Side-chain swaps in a minibinder against a Bacillus ABM domain-containing protein

The binder covered a surface of the Bacillus ABM domain-containing protein where helices meet neighbouring strands, and where hydrophobic side chains lie among polar and charged ones.

Target sequence: MFIVTKLIHIKYEYENELLYGLKQYYPSPGTNGCINIEFSHVHRTNDKAEYMIRLLWKTQQDYHTWLSQREGHVTLKHKIQGYILSSKSNATYVH

Starting binder, 82 residues: GKNISPANVVELLEKLQDAGGDIKKVIRVARELVNNSAMNKSDLEFLILIMKQLMKRYGFKGKDKKEAEKIVEKAKKKLKAQ

The two are predicted to dock like this:
């Protein structure tokens, strides 16, 4: 199992737009080797919100294949990037 | 089981995909990736694939094409050394 974890900080006023865009961007659980996608609200201040996104993949190759096939989603990705103040990503192999 | 945390690699691979038609950024990020010691076999295979796709889609020419080709060749060399 391959887990990609993203920690993002977003402008408070764009929270709903960003979450909607991210849900359109990522695959549905059970497709493309994606086991599950978890969106967790971590923290909120007066001017920003912090979210954790966990992508659970059957294999690293499934993640790479999906990422390589996002050609038609670059415009959507650029649009939602405008709402993101900062992000960090990591990956973990399990087993 | 062991947990491996290649955080910089995943972040850079996604940054590379997000760079799209920004040819200078593509080359800058790809150079950082190919020089990263945490790149495993699957990461190197993906880097080669996405670089070829970006070069074709956005029509890299001249110096930019040469630099991108050097990065791909370095990735292939590292892949063979695995």
């Amino acid at each position: 199992m391959f887990i990609v974890t993203k920690l993002i900080h977003i402008k408070y006023e764009y929270e709903n737009e960003l979450l909607y865009g991210l849900k359109q961007y990522y695959p549905s659980p059970g497709t493309n080797g994606c086991i599950n996608i978890e969106f967790s609200h971590v923290h909120r201040t007066n001017d920003k919100a912090e979210y954790m996104i966990r992508l659970l993949w059957k294999t690293q190759q499934d993640y790479h294949t999906w990422l390589s096939q996002r050609e038609g989603h670059v415009t959507l990705k650029h649009k939602i990037q405008g709402y993101i103040l900062s992000s960090k990503s990591n990956a973990t192999y399990v087993h | 089981g062991k947990n491996i945390s290649p955080a910089n690699v995943v972040e850079l691979l996604e940054k590379l995909q997000d760079a799209g038609g920004d040819i200078k950024k593509v080359i800058r990020v790809a150079r950082e990736l190919v020089n990263n010691s945490a790149m495993n076999k699957s990461d190197l295979e993906f880097l080669i694939l996405i670089m070829k796709q970006l070069m074709k889609r956005y029509g890299f020419k001249g110096k930019d094409k040469k630099e991108a080709e050097k990065i791909v060749e370095k990735a292939k060399k590292k892949l063979k050394a695995q």

All structures were modelled, and every effect on binding came from a computed interface score rather than from an experiment. Each design was made from the incumbent, the best sequence up to that point, and compared with it. Residues belong to the binder unless marked as the target's.

V10→M/S42→T ranked far worse than the start. V10, in helix 1, had rested against target Y63 and A91, while S42, in helix 3, had touched target Q60 and hydrogen-bonded to target H64. The variant could not be placed reliably. Added bulk at either site may have crowded the interface.

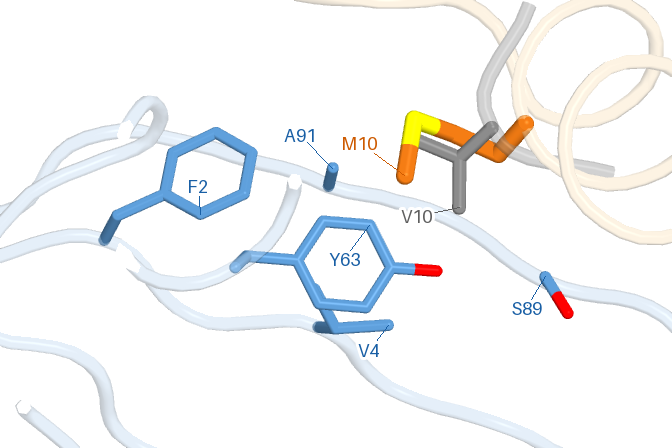
V10→M near target Y63 and A91, with the old side chain gray, the new one orange and target residues blue. Dashes in these pictures mark polar contacts in a single prediction; the description keeps to bonds found in a majority of the models.

With E14→N/D43→Y, predicted affinity fell steeply. E14, in helix 1, had formed a salt bridge with target K6 and a hydrogen bond with target Y63. D43, in helix 3, had hydrogen-bonded to target Q60 and H64. No dependable complex emerged, plausibly because these partners needed the carboxylates.

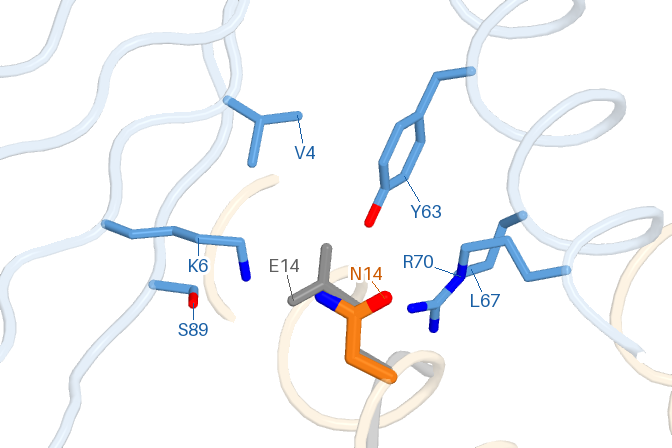
E14→N, overlaid on the earlier design's pose, near target K6, Y63 and L67.

F46→T/L54→K ranked far better. In helix 3, F46 had lain across target H64, L67 and S68; the smaller threonine still touched the histidine and also hydrogen-bonded to it. L54 had lacked a steady partner, whereas lysine formed a salt bridge with target E71. Elsewhere, Q17 gained a hydrogen bond to the backbone of target S68, and L49 settled against that serine. Better polar pairing probably helped, although neither swap was tested alone. Both were carried forward.

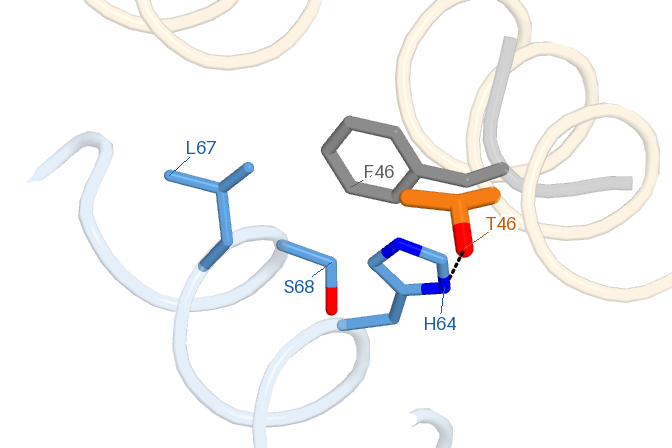
F46→T beside target H64, L67 and S68.

E11→R/D18→K was far inferior to the new incumbent by the score. In helix 1, E11 had hydrogen-bonded to the backbone of target S89, and D18 had paired with target K77 while hydrogen-bonding to target H78 and Q81. The variant's placement was uncertain, perhaps because the new positive charges faced target lysines.

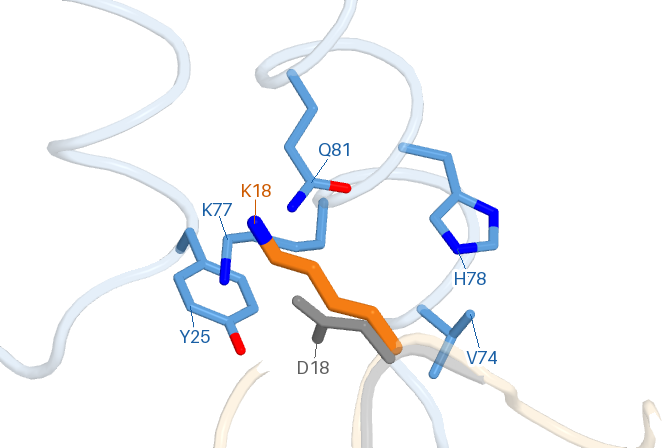
D18→K, superimposed on the earlier design's pose, near target K77, H78 and Q81.

D43→P/Q53→N was predicted to be very harmful. Proline touched target H64 but could not make the aspartate's hydrogen bonds. N40 also lost its bond to target Q60, and T46 and the S42 backbone lost theirs to target H64, suggesting a local distortion. Position 53 only grazed target S68 before and after.

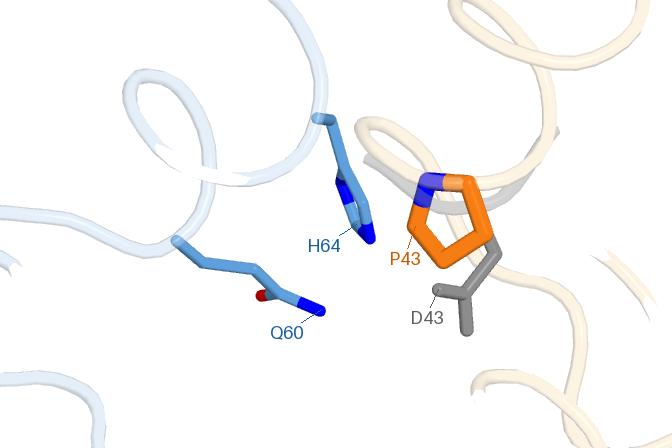
D43→P beside target Q60 and H64.

Q53→Y/K54→R ranked much worse. Q53 had brushed target S68 and K54 had paired with target E71, but the variant had no trustworthy binding mode. Since the charge was preserved, the aromatic ring or the broader tip of arginine may have fitted poorly.

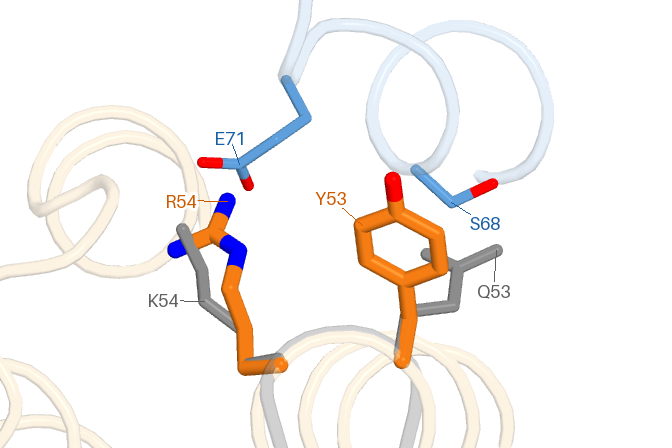
Q53→Y/K54→R, laid over the earlier design's pose, near target S68 and E71.

For V10→L/E14→D, predicted affinity dropped sharply. V10 had touched target Y63, and E14 had reached target K6, Y63 and L67. The new contacts could not be assigned. Leucine may have been too large, or aspartate too short to reach the same partners.

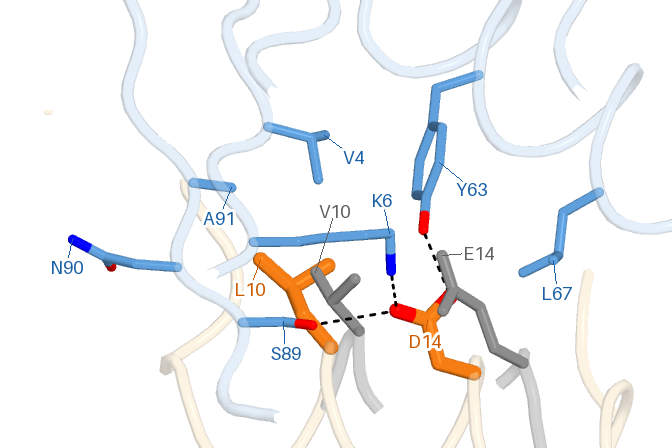
V10→L/E14→D near target K6, Y63, L67 and A91.

D43→A/Y58→F was greatly inferior by the score. Alanine gave up the hydrogen bonds to target Q60 and H64 and scarcely reached the histidine. Farther along helix 3, phenylalanine still leaned on target E71 but lacked the tyrosine hydroxyl that had bonded to it. Either polar loss could have been responsible.

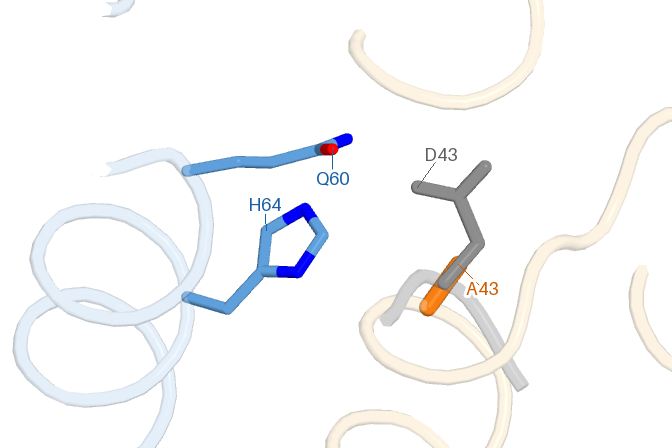
D43→A with target Q60 and H64.

G20→Q/E45→K ranked worse. The loop glycine had skimmed target E71 and V74, whereas glutamine lay against target V74 and H78. Position 45 had no steady partner in either form. D18 lost its bond to target Q81 and L49 its contact with target S68, which may have outweighed the new packing.

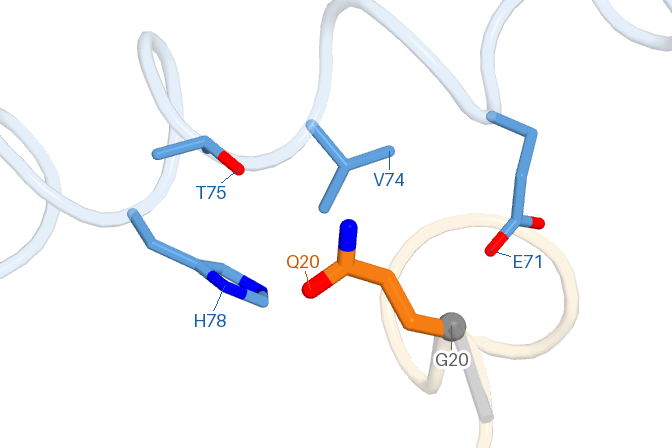
G20→Q near target E71, V74 and H78.

N40→H/I50→Y was predicted to do substantial harm. Loop residue N40 had hydrogen-bonded to target Q60, and I50, in helix 3, had sat against target S68. The modelled complex became unreliable, possibly because one or both sites lacked room for a ring.

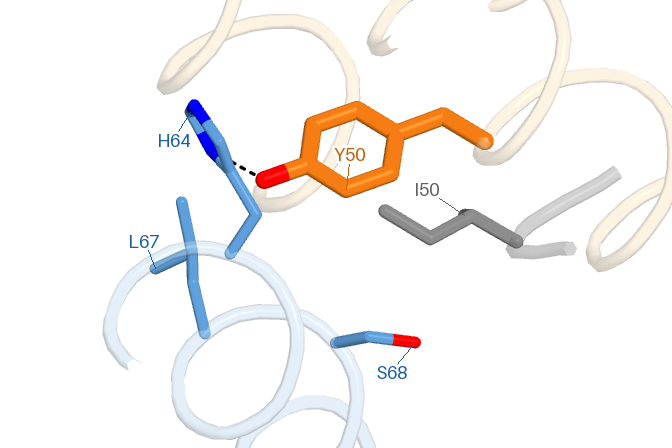
I50→Y beside target H64, L67 and S68.

After N8→T/V10→Y, predicted affinity fell a long way. N8 had made no lasting target contact, while V10 had adjoined target Y63. No clear binding arrangement remained. Crowding by tyrosine seemed the likelier cause, in keeping with the earlier enlargements of V10.

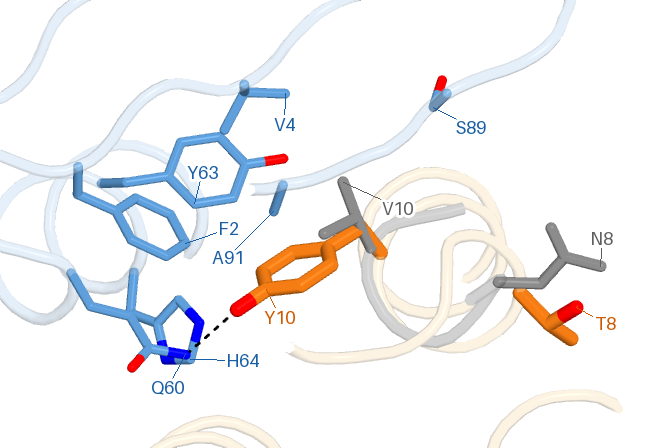
N8→T/V10→Y near target Y63, S89 and A91.

N8→D/K54→R ranked far below the incumbent. Of the original residues, only K54 had held a steady partner, target E71, and the variant's position was unresolved. Suspicion again fell on arginine, although an effect of the added acid could not be excluded.

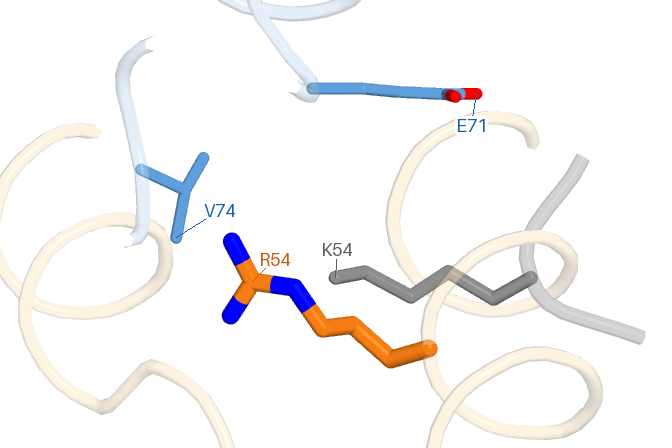
K54→R near target E71 and V74.

By the score, K54→L/R57→K was far inferior. Leucine lost the salt bridge to target E71, while K57 formed one where arginine had only packed. Hydrogen bonds from Q17, D18 and Y58 to target S68, Q81 and E71, respectively, also disappeared. A charge one helical turn away apparently could not stand in for K54.

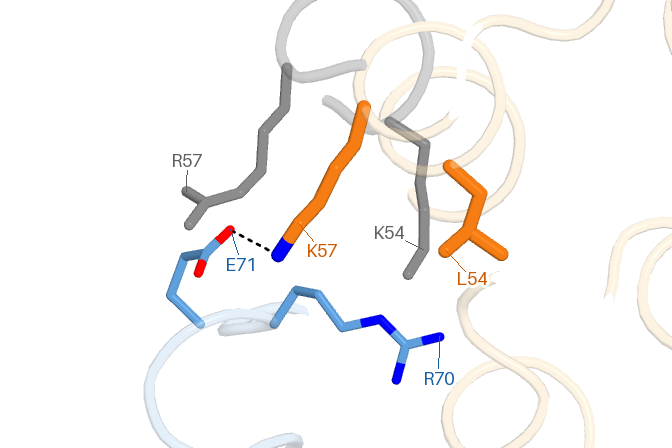
K54→L/R57→K beside target R70 and E71.

D18→E/R57→H was predicted to be strongly harmful. The longer acid kept the salt bridge to target K77 and the backbone bond to target H78, but lost the bond to target Q81. Histidine lay against target E71 as arginine had. These modest differences did not explain so large a fall.

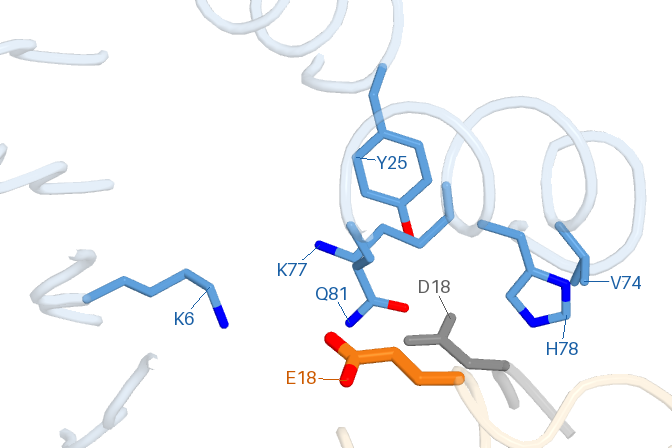
D18→E with target K77, H78 and Q81.

D43→T/T46→Q ranked much worse. Both original residues had hydrogen-bonded to target H64, and D43 also to target Q60. The variant found no convincing placement, suggesting that polarity without the appropriate length and shape was insufficient here.

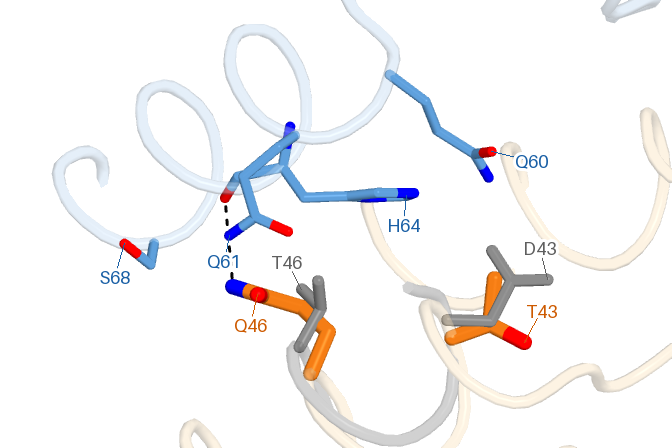
D43→T/T46→Q near target Q60, H64 and S68.

With N8→S/K70→A, predicted affinity rose. Neither position 8 in helix 1 nor position 70 in helix 4 touched the target steadily, before or after, so the contacts offered no explanation. This design became the incumbent, retaining T46 and K54.

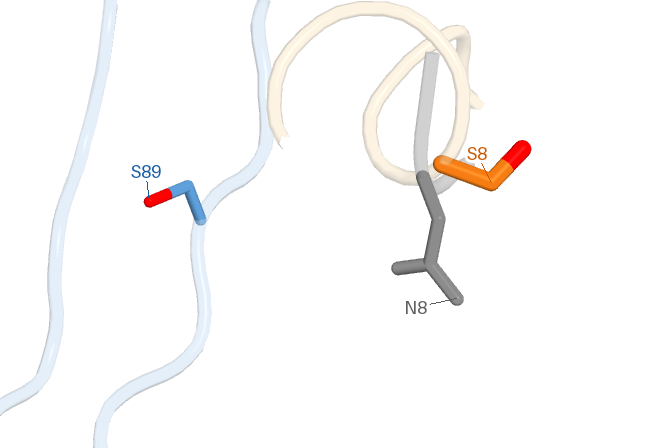
N8→S near target S89.

D18→N/K54→R was far inferior to that incumbent by the score. D18 and K54 had formed salt bridges with target K77 and E71, respectively, and the variant could not be positioned with confidence. Neutralizing the aspartate may have contributed, but arginine at 54 had accompanied similar falls without that swap.

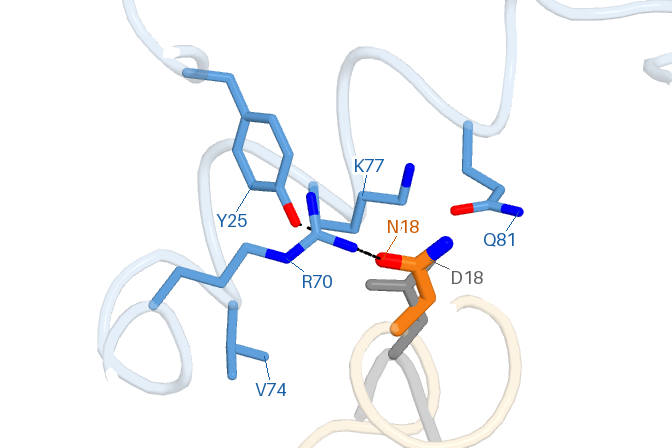
D18→N near target K77 and Q81.

E11→Q/E14→R sharply lowered predicted affinity. E11 had contacted target K88 and S89, and E14 had engaged target K6, Y63 and L67. The new geometry was uncertain, but repulsion between arginine and target K6 was a plausible cause.

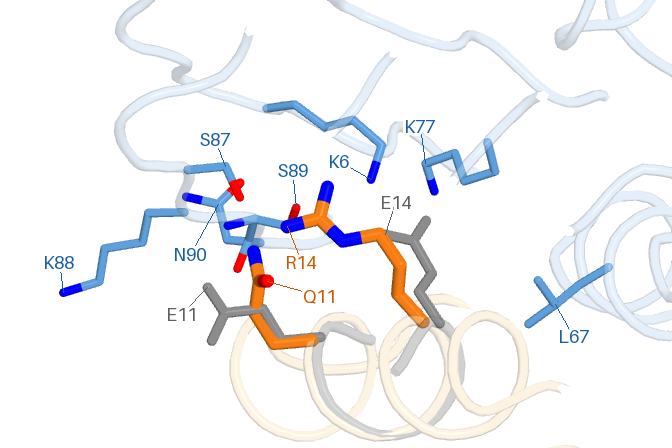
E11→Q/E14→R, overlaid on the earlier design's pose, near target K6, K88 and S89.

K15→E/R57→K ranked worse. Position 15, in helix 1, had no steady partner either way, and K57 only brushed target E71, against which arginine had rested. E11 gained a salt bridge with target K88, but Q17 lost its packing against target R70, and L49 against target S68. The looser packing may have cost more than the new pair supplied.

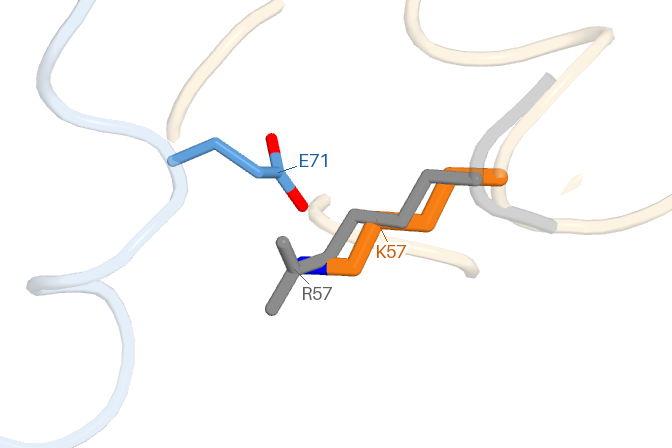
R57→K beside target E71.

The best design overall carried N8→S/F46→T/L54→K/K70→A. It ranked far better than the start, and its interface was predicted with confidence.

Final binder: GKNISPASVVELLEKLQDAGGDIKKVIRVARELVNNSAMNKSDLETLILIMKQKMKRYGFKGKDKKEAEAIVEKAKKKLKAQ

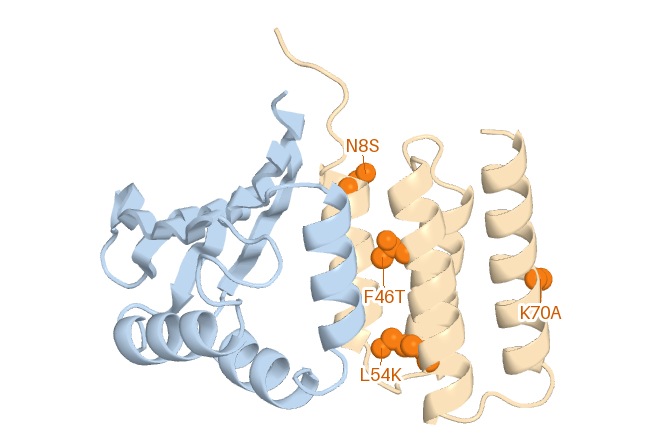
The whole final complex, with the target pale blue, the binder pale orange and side chains that differ from the start as orange spheres.

The predictions favored an interface carried by helices 1 and 3, although paired swaps left each single-position preference an inference. On helix 1, they favored a compact valine at 10 near target Y63 and A91, glutamate at 11 beside target K88 and S89, glutamate at 14 for target K6 and Y63, and aspartate at 18 for target K77. The amide of Q17 bonded to the backbone of target L67 and S68.

Around target Q60 and H64, the preferred side chains were short hydrogen-bonding ones: N40, S42, D43 and T46. Aliphatic L49 and I50 covered target S68, while target E71 was best met by lysine at 54, the packing of R57 and the hydroxyl of Y58. The predictions argued against extra bulk at 10, 46 or 50, proline at 43, and removing or reversing the interface acids. Even swaps that preserved charge at 14, 18, 54 and 57 appeared only in designs that ranked worse, suggesting that reach and shape mattered alongside charge.